# Review of an antibody Fv against a DUF2853 domain-containing protein

A lysine in a loop between helices was the most distinctive residue of this site on the target, a DUF2853 domain-containing protein. Both chains of the starting antibody Fv converged on it.

Target sequence: MADASAYAENIKKYANGGYNQAAAEKIVGHLGIALRNKDSSIVACSDSGELDRVREKWCRGKLGLAEKQGELDAAIKTICDRMSAEGGQKSRVTFYYLLAEHFGKLPELGS

Starting Fv: VH: EVQLVQSGAEVKKPGSSVKVSCKASGYTFSTYAISWVRQAPGQGLEWMGEIYPLIGTAYYAQKFQGRVTITADESTSTAYMELSSLRSEDTAVYYCARWAISRGSLQYWGQGTLVTVSS VL: NFMLTQPHSVSESPGKTVTISCTRSSGSIRRNGVQWYQQRPGSAPTTVIYRNNQRPSGVPDRFSGSIDSSSNSASLTISGLKTEDEADYYCQSFDFTTDSTVFGGGTKLTVL

All structures here were computed, and every binding outcome was inferred from them without measurement. Residues marked heavy or light belong to the antibody, and numbering runs sequentially along each chain.

At the start, that lysine, target Lys68, formed a salt bridge with heavy Glu50, hydrogen-bonded to light Thr101 and lay against light Phe94 and Asp99. Heavy Tyr52, Leu54, Ile55 and Tyr59, all in CDR-H2, covered the adjoining target helix from Gly70 to Thr78.

## Step 1: light p.Asp99Leu

Next to the starting design, the light p.Asp99Leu variant was predicted to bind the target far worse. In CDR-L3, the aspartate had rested against target Lys68 and Gln69 and hydrogen-bonded to the Gln69 backbone. With leucine, no reliable complex emerged. Leucine can neither accept that bond nor complement the lysine's charge, which probably explained the loss. The starting design remained the running best.

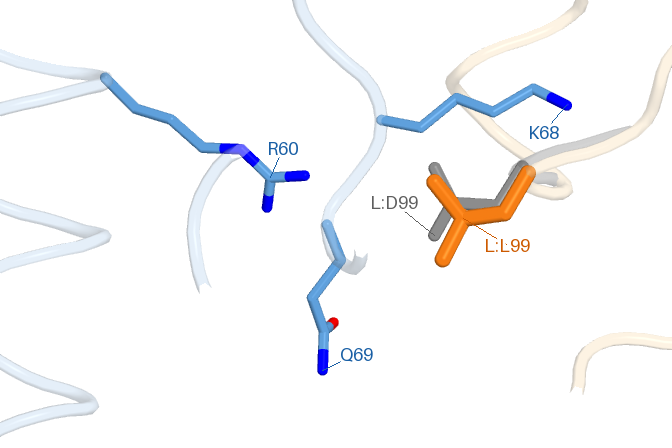
Light p.Asp99Leu is laid onto the earlier pose, with the old side chain gray, the new one orange, and target Arg60, Lys68 and Gln69 blue. The close-ups each come from a single predicted structure, whose polar contacts are dashed; the text follows the consensus of the predictions, so the two can differ.

## Step 2: light p.Asn32Tyr

Variant light p.Asn32Tyr, modelled against the target, showed a gain in affinity. The CDR-L1 asparagine had made no lasting contact. Tyrosine just reached target Ala66, and light Phe96 also settled against that alanine. The larger ring may have helped seat the light chain on the target loop. This variant became the running best.

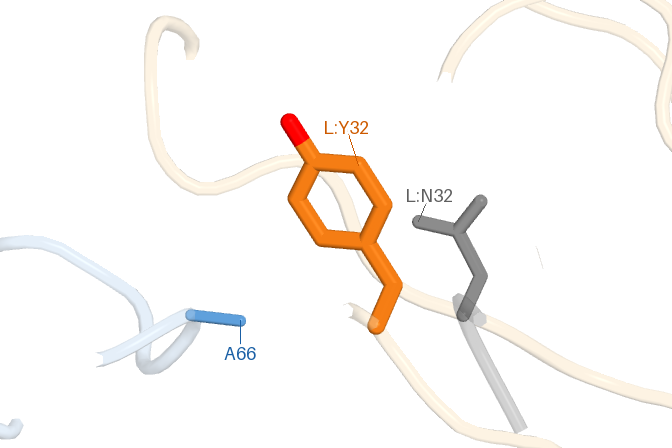
Light p.Asn32Tyr is shown beside target Ala66.

## Step 3: heavy p.Ser102Gly

With heavy p.Ser102Gly, affinity for the target was expected to decrease. The CDR-H3 serine had hydrogen-bonded to target Glu67 and Glu71, whereas glycine offered only a backbone bond to Glu71. Losing the hydroxyl, and perhaps loosening the loop, apparently outweighed a new contact between heavy Ile101 and target His102. Serine was kept.

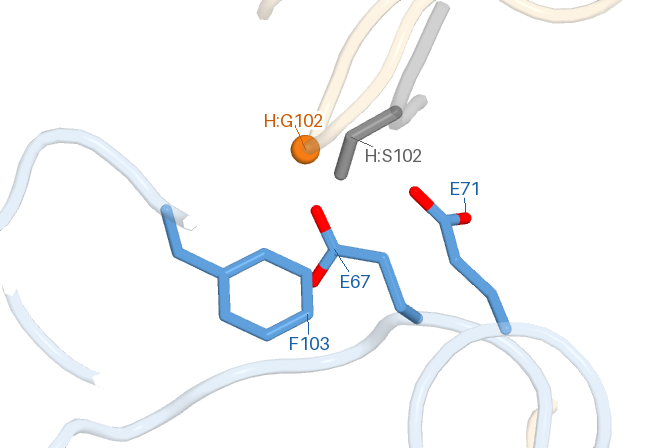
Heavy p.Ser102Gly is shown with target Glu67, Glu71 and Phe103.

## Step 4: heavy p.Gly104Arg/light p.Phe94Ile

Predicted binding under heavy p.Gly104Arg/light p.Phe94Ile was improved. Where glycine had lacked a stable partner, the CDR-H3 arginine formed a salt bridge with target Glu67. Light Ile94 lay against target Lys68, as phenylalanine had.

The rest of CDR-H3 traded contacts. Heavy Trp99 met target Lys68 and hydrogen-bonded to Glu71, while heavy Ser102 released target Glu67 and heavy Arg103 left target Ala66 and Glu67. The new charge pair was a plausible contributor, but this step could not apportion credit. Both substitutions were carried forward.

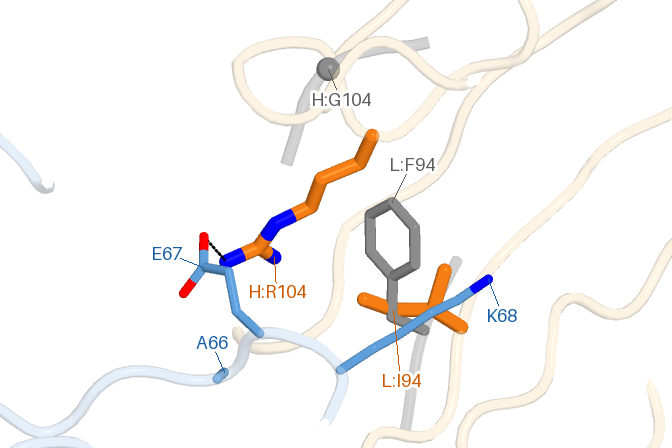
Heavy p.Gly104Arg/light p.Phe94Ile is shown with target Ala66, Glu67 and Lys68.

## Step 5: light p.Phe96Ser

The light p.Phe96Ser variant's engagement with the target was predicted to intensify greatly. The CDR-L3 phenylalanine had pressed against target Arg60, Ala66 and Glu67, with a hydrogen bond from its backbone to Arg60. Serine only grazed those residues and Lys68, so the contacts did not explain the gain. Possibly a small polar group suited this charged surface better than a bulky ring. The variant became the running best.

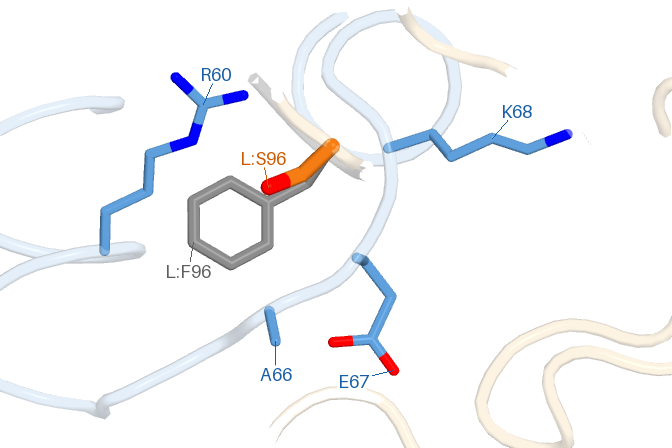
Light p.Phe96Ser is shown with target Arg60, Ala66, Glu67 and Lys68.

## Step 6: heavy p.Glu50Arg/p.Ile55Leu

Next to the running best, the heavy p.Glu50Arg/p.Ile55Leu variant was predicted to bind far worse. The glutamate had paired with target Lys68, and the isoleucine had leaned on target Asp73 and Lys77. The variant could not be placed with confidence. Charge reversal beside the lysine was a likely cause, although this step did not separate the substitutions. Neither was kept.

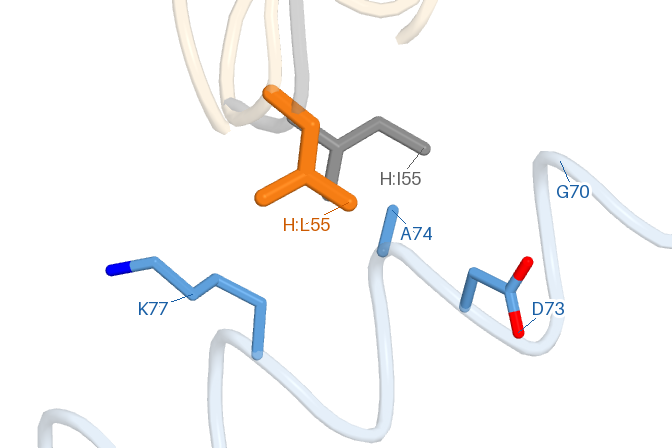
Heavy p.Ile55Leu is laid onto the earlier pose near target Gly70, Asp73, Ala74 and Lys77.

## Step 7: heavy p.Tyr59Glu/light p.Tyr32Val

Variant heavy p.Tyr59Glu/light p.Tyr32Val showed a loss in computed affinity. Heavy position 59 lost touch with target Gly70. Light Val32 only brushed target Ala66, which the tyrosine had by now covered, and light Arg31 left it too. New packing of heavy Tyr52 on target Ala74, and of heavy Arg104 on target Ala66 and Glu67, evidently did not compensate. Either lost ring, or the added charge, could have been responsible. Both tyrosines stayed.

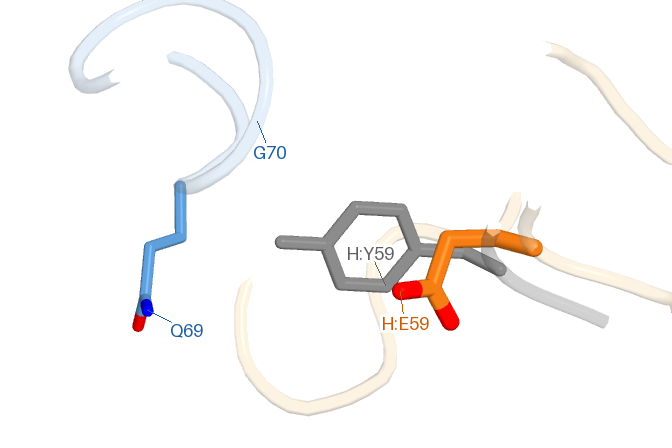
Heavy p.Tyr59Glu is shown with target Gln69 and Gly70.

## Step 8: heavy p.Tyr52Lys

With heavy p.Tyr52Lys, affinity was expected to decrease sharply. Lysine kept the tyrosine's contacts with target Gly70 and Glu71 and added a salt bridge to Glu71. Heavy Ile55 also reached target Ala74, and the light Ser96 backbone bonded to target Arg60.

However, heavy Glu50 now sat close to the like-charged target Glu71, heavy Ile101 left target His102, and heavy Ser102 lost its backbone bond to Glu71. The flat ring may have organized this region in a way a flexible lysine could not. Tyrosine was retained.

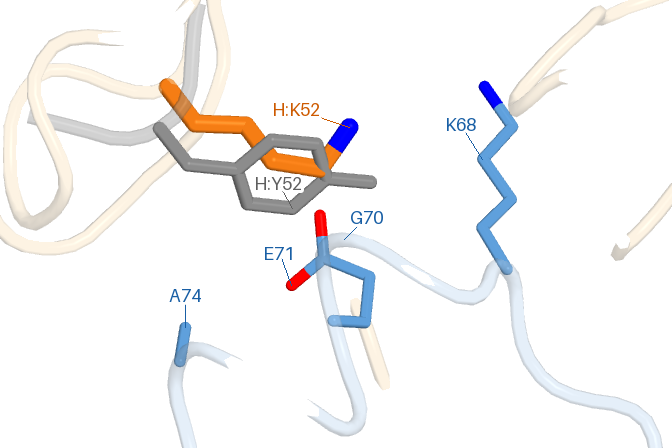
Heavy p.Tyr52Lys is shown with target Lys68, Gly70, Glu71 and Ala74.

## Step 9: light p.Ser96Asp

Modelled binding under light p.Ser96Asp was roughly preserved. Like serine, aspartate only skimmed target Arg60, Ala66, Glu67 and Lys68. Taken with the phenylalanine result, this suggested that small size or polarity mattered more here than charge. The running best kept serine.

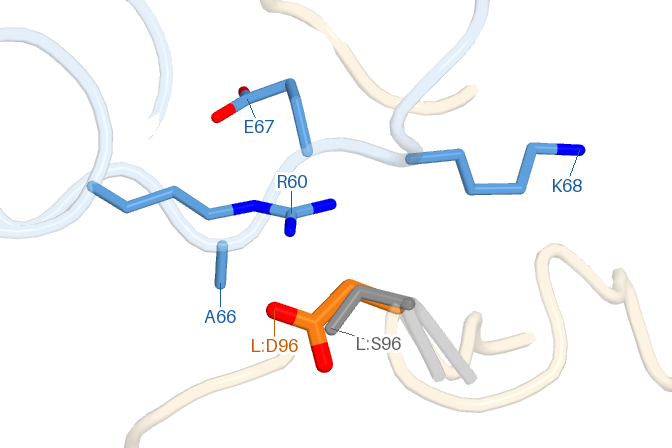
Light p.Ser96Asp is shown with target Arg60, Ala66, Glu67 and Lys68.

## Step 10: heavy p.Ile55Leu/p.Ile101Leu

The heavy p.Ile55Leu/p.Ile101Leu variant's engagement with the target was predicted to fade. Heavy position 55 kept target Asp73 but exchanged Lys77 for Gly70 and Ala74, while heavy position 101 moved from target His102 to Glu71. Leucine matches isoleucine in size, so its different branching probably redirected the packing. Neither substitution was tested alone, and both were dropped.

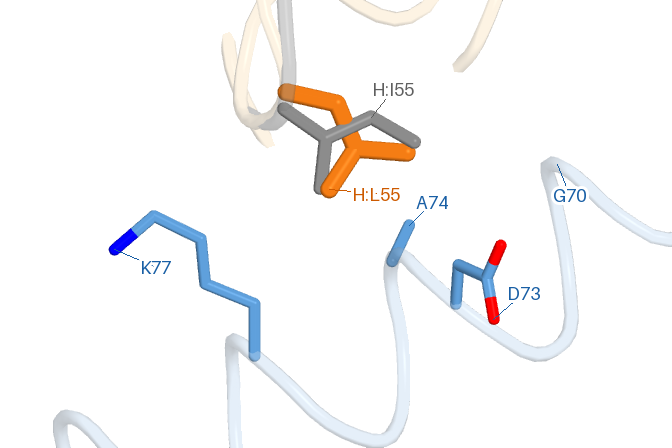
Heavy p.Ile55Leu is shown with target Gly70, Asp73, Ala74 and Lys77.

## Step 11: heavy p.Arg104Gly

Next to the running best, the heavy p.Arg104Gly variant was computed to bind worse. The reversion removed this position's salt bridge with target Glu67. Heavy Arg103 took over that pairing, but heavy Trp99 left target Lys68, heavy Ile101 left target His102, and heavy Ser102 lost its backbone bond to target Glu71. This isolated a benefit of heavy Arg104, perhaps because it reached the glutamate while leaving the rest of CDR-H3 well placed. Arginine stayed.

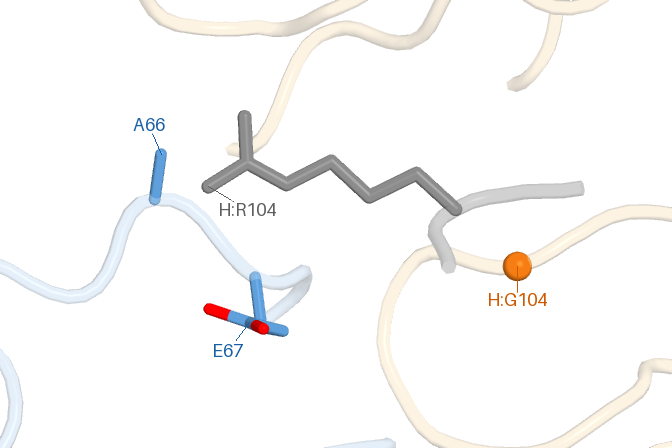
Heavy p.Arg104Gly is shown with target Ala66 and Glu67.

## Step 12: heavy p.Glu50Arg

Variant heavy p.Glu50Arg showed a large loss in predicted affinity. It replaced the salt-bridge partner of target Lys68 with another positive charge, and no dependable binding arrangement was found. This substitution alone therefore sufficed for a loss like that in step 6. It was discarded.

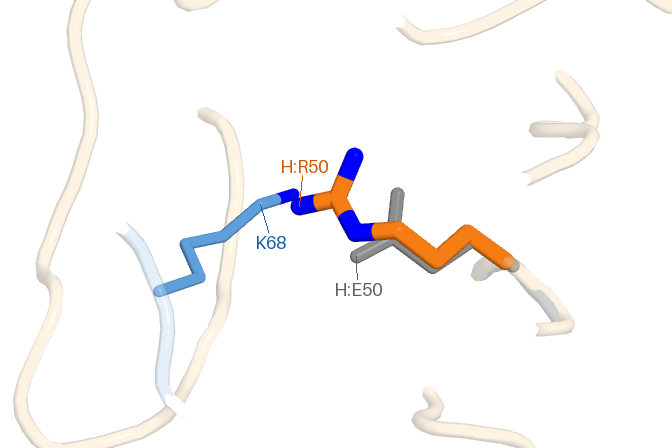
Heavy p.Glu50Arg is laid onto the earlier pose beside target Lys68.

## Step 13: heavy p.Tyr59Asn

With heavy p.Tyr59Asn, affinity was expected to stay about level. Asparagine gave up the contact with target Gly70, while heavy Glu50 gained packing against target Lys68 and heavy Ile55 against target Ala74. The ring thus seemed dispensable, hinting that the loss in step 7 came from the added negative charge, from light Val32, or from both. The running best was unchanged.

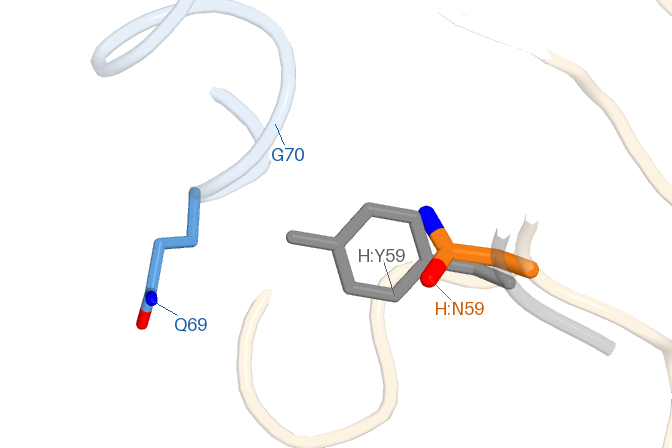
Heavy p.Tyr59Asn is shown with target Gln69 and Gly70.

## Step 14: heavy p.Glu50Tyr

Predicted binding under heavy p.Glu50Tyr was severely impaired. Tyrosine could not supply the salt bridge to target Lys68, and the complex could not be modelled reliably. Since a neutral ring and a positive arginine both fared badly, the position probably needed the negative charge, though both replacements were also bulkier. Glutamate was kept.

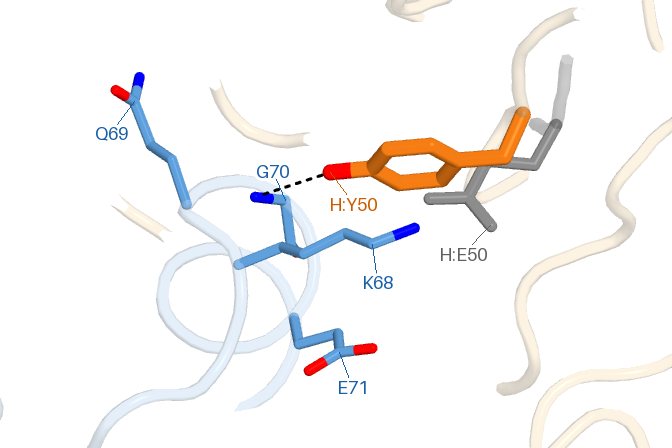
Heavy p.Glu50Tyr is laid onto the earlier pose near target Lys68, Gln69, Gly70 and Glu71.

## What this target wanted

The overall best was the design from step 5, carrying heavy p.Gly104Arg and light p.Asn32Tyr/p.Phe94Ile/p.Phe96Ser. It was predicted to bind far better than the start, with a confidently modelled interface.

Final Fv: VH: EVQLVQSGAEVKKPGSSVKVSCKASGYTFSTYAISWVRQAPGQGLEWMGEIYPLIGTAYYAQKFQGRVTITADESTSTAYMELSSLRSEDTAVYYCARWAISRRSLQYWGQGTLVTVSS VL: NFMLTQPHSVSESPGKTVTISCTRSSGSIRRYGVQWYQQRPGSAPTTVIYRNNQRPSGVPDRFSGSIDSSSNSASLTISGLKTEDEADYYCQSIDSTTDSTVFGGGTKLTVL

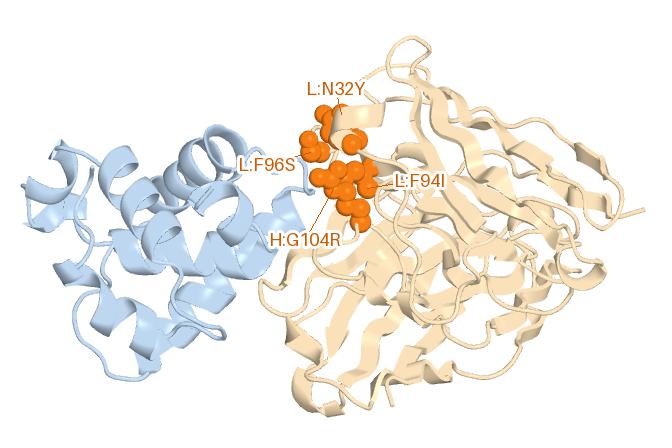
The whole final complex shows the target in pale blue, the binder in pale orange, and side chains that differ from the start as orange spheres.

The predictions favored acidic side chains at heavy 50 and light 99, around target Lys68, and tyrosine at heavy 52 over target Gly70 and Glu71. They also favored arginine at heavy 104 for target Glu67, serine at heavy 102, tyrosine at light 32 beside target Ala66, and a small polar residue at light 96. Isoleucines at heavy 55 and 101 were preferred to leucines as a pair, while heavy 59 tolerated asparagine. Heavy Leu54 on the helix, heavy Trp99 on target Lys68 and light Arg51, salt-bridged to target Glu67, also lined the interface but were never varied.

The changes to avoid, by these predictions, were removing either acid near target Lys68, placing a bulky ring at light 96, and trading heavy Tyr52 for lysine, even though that added a salt bridge.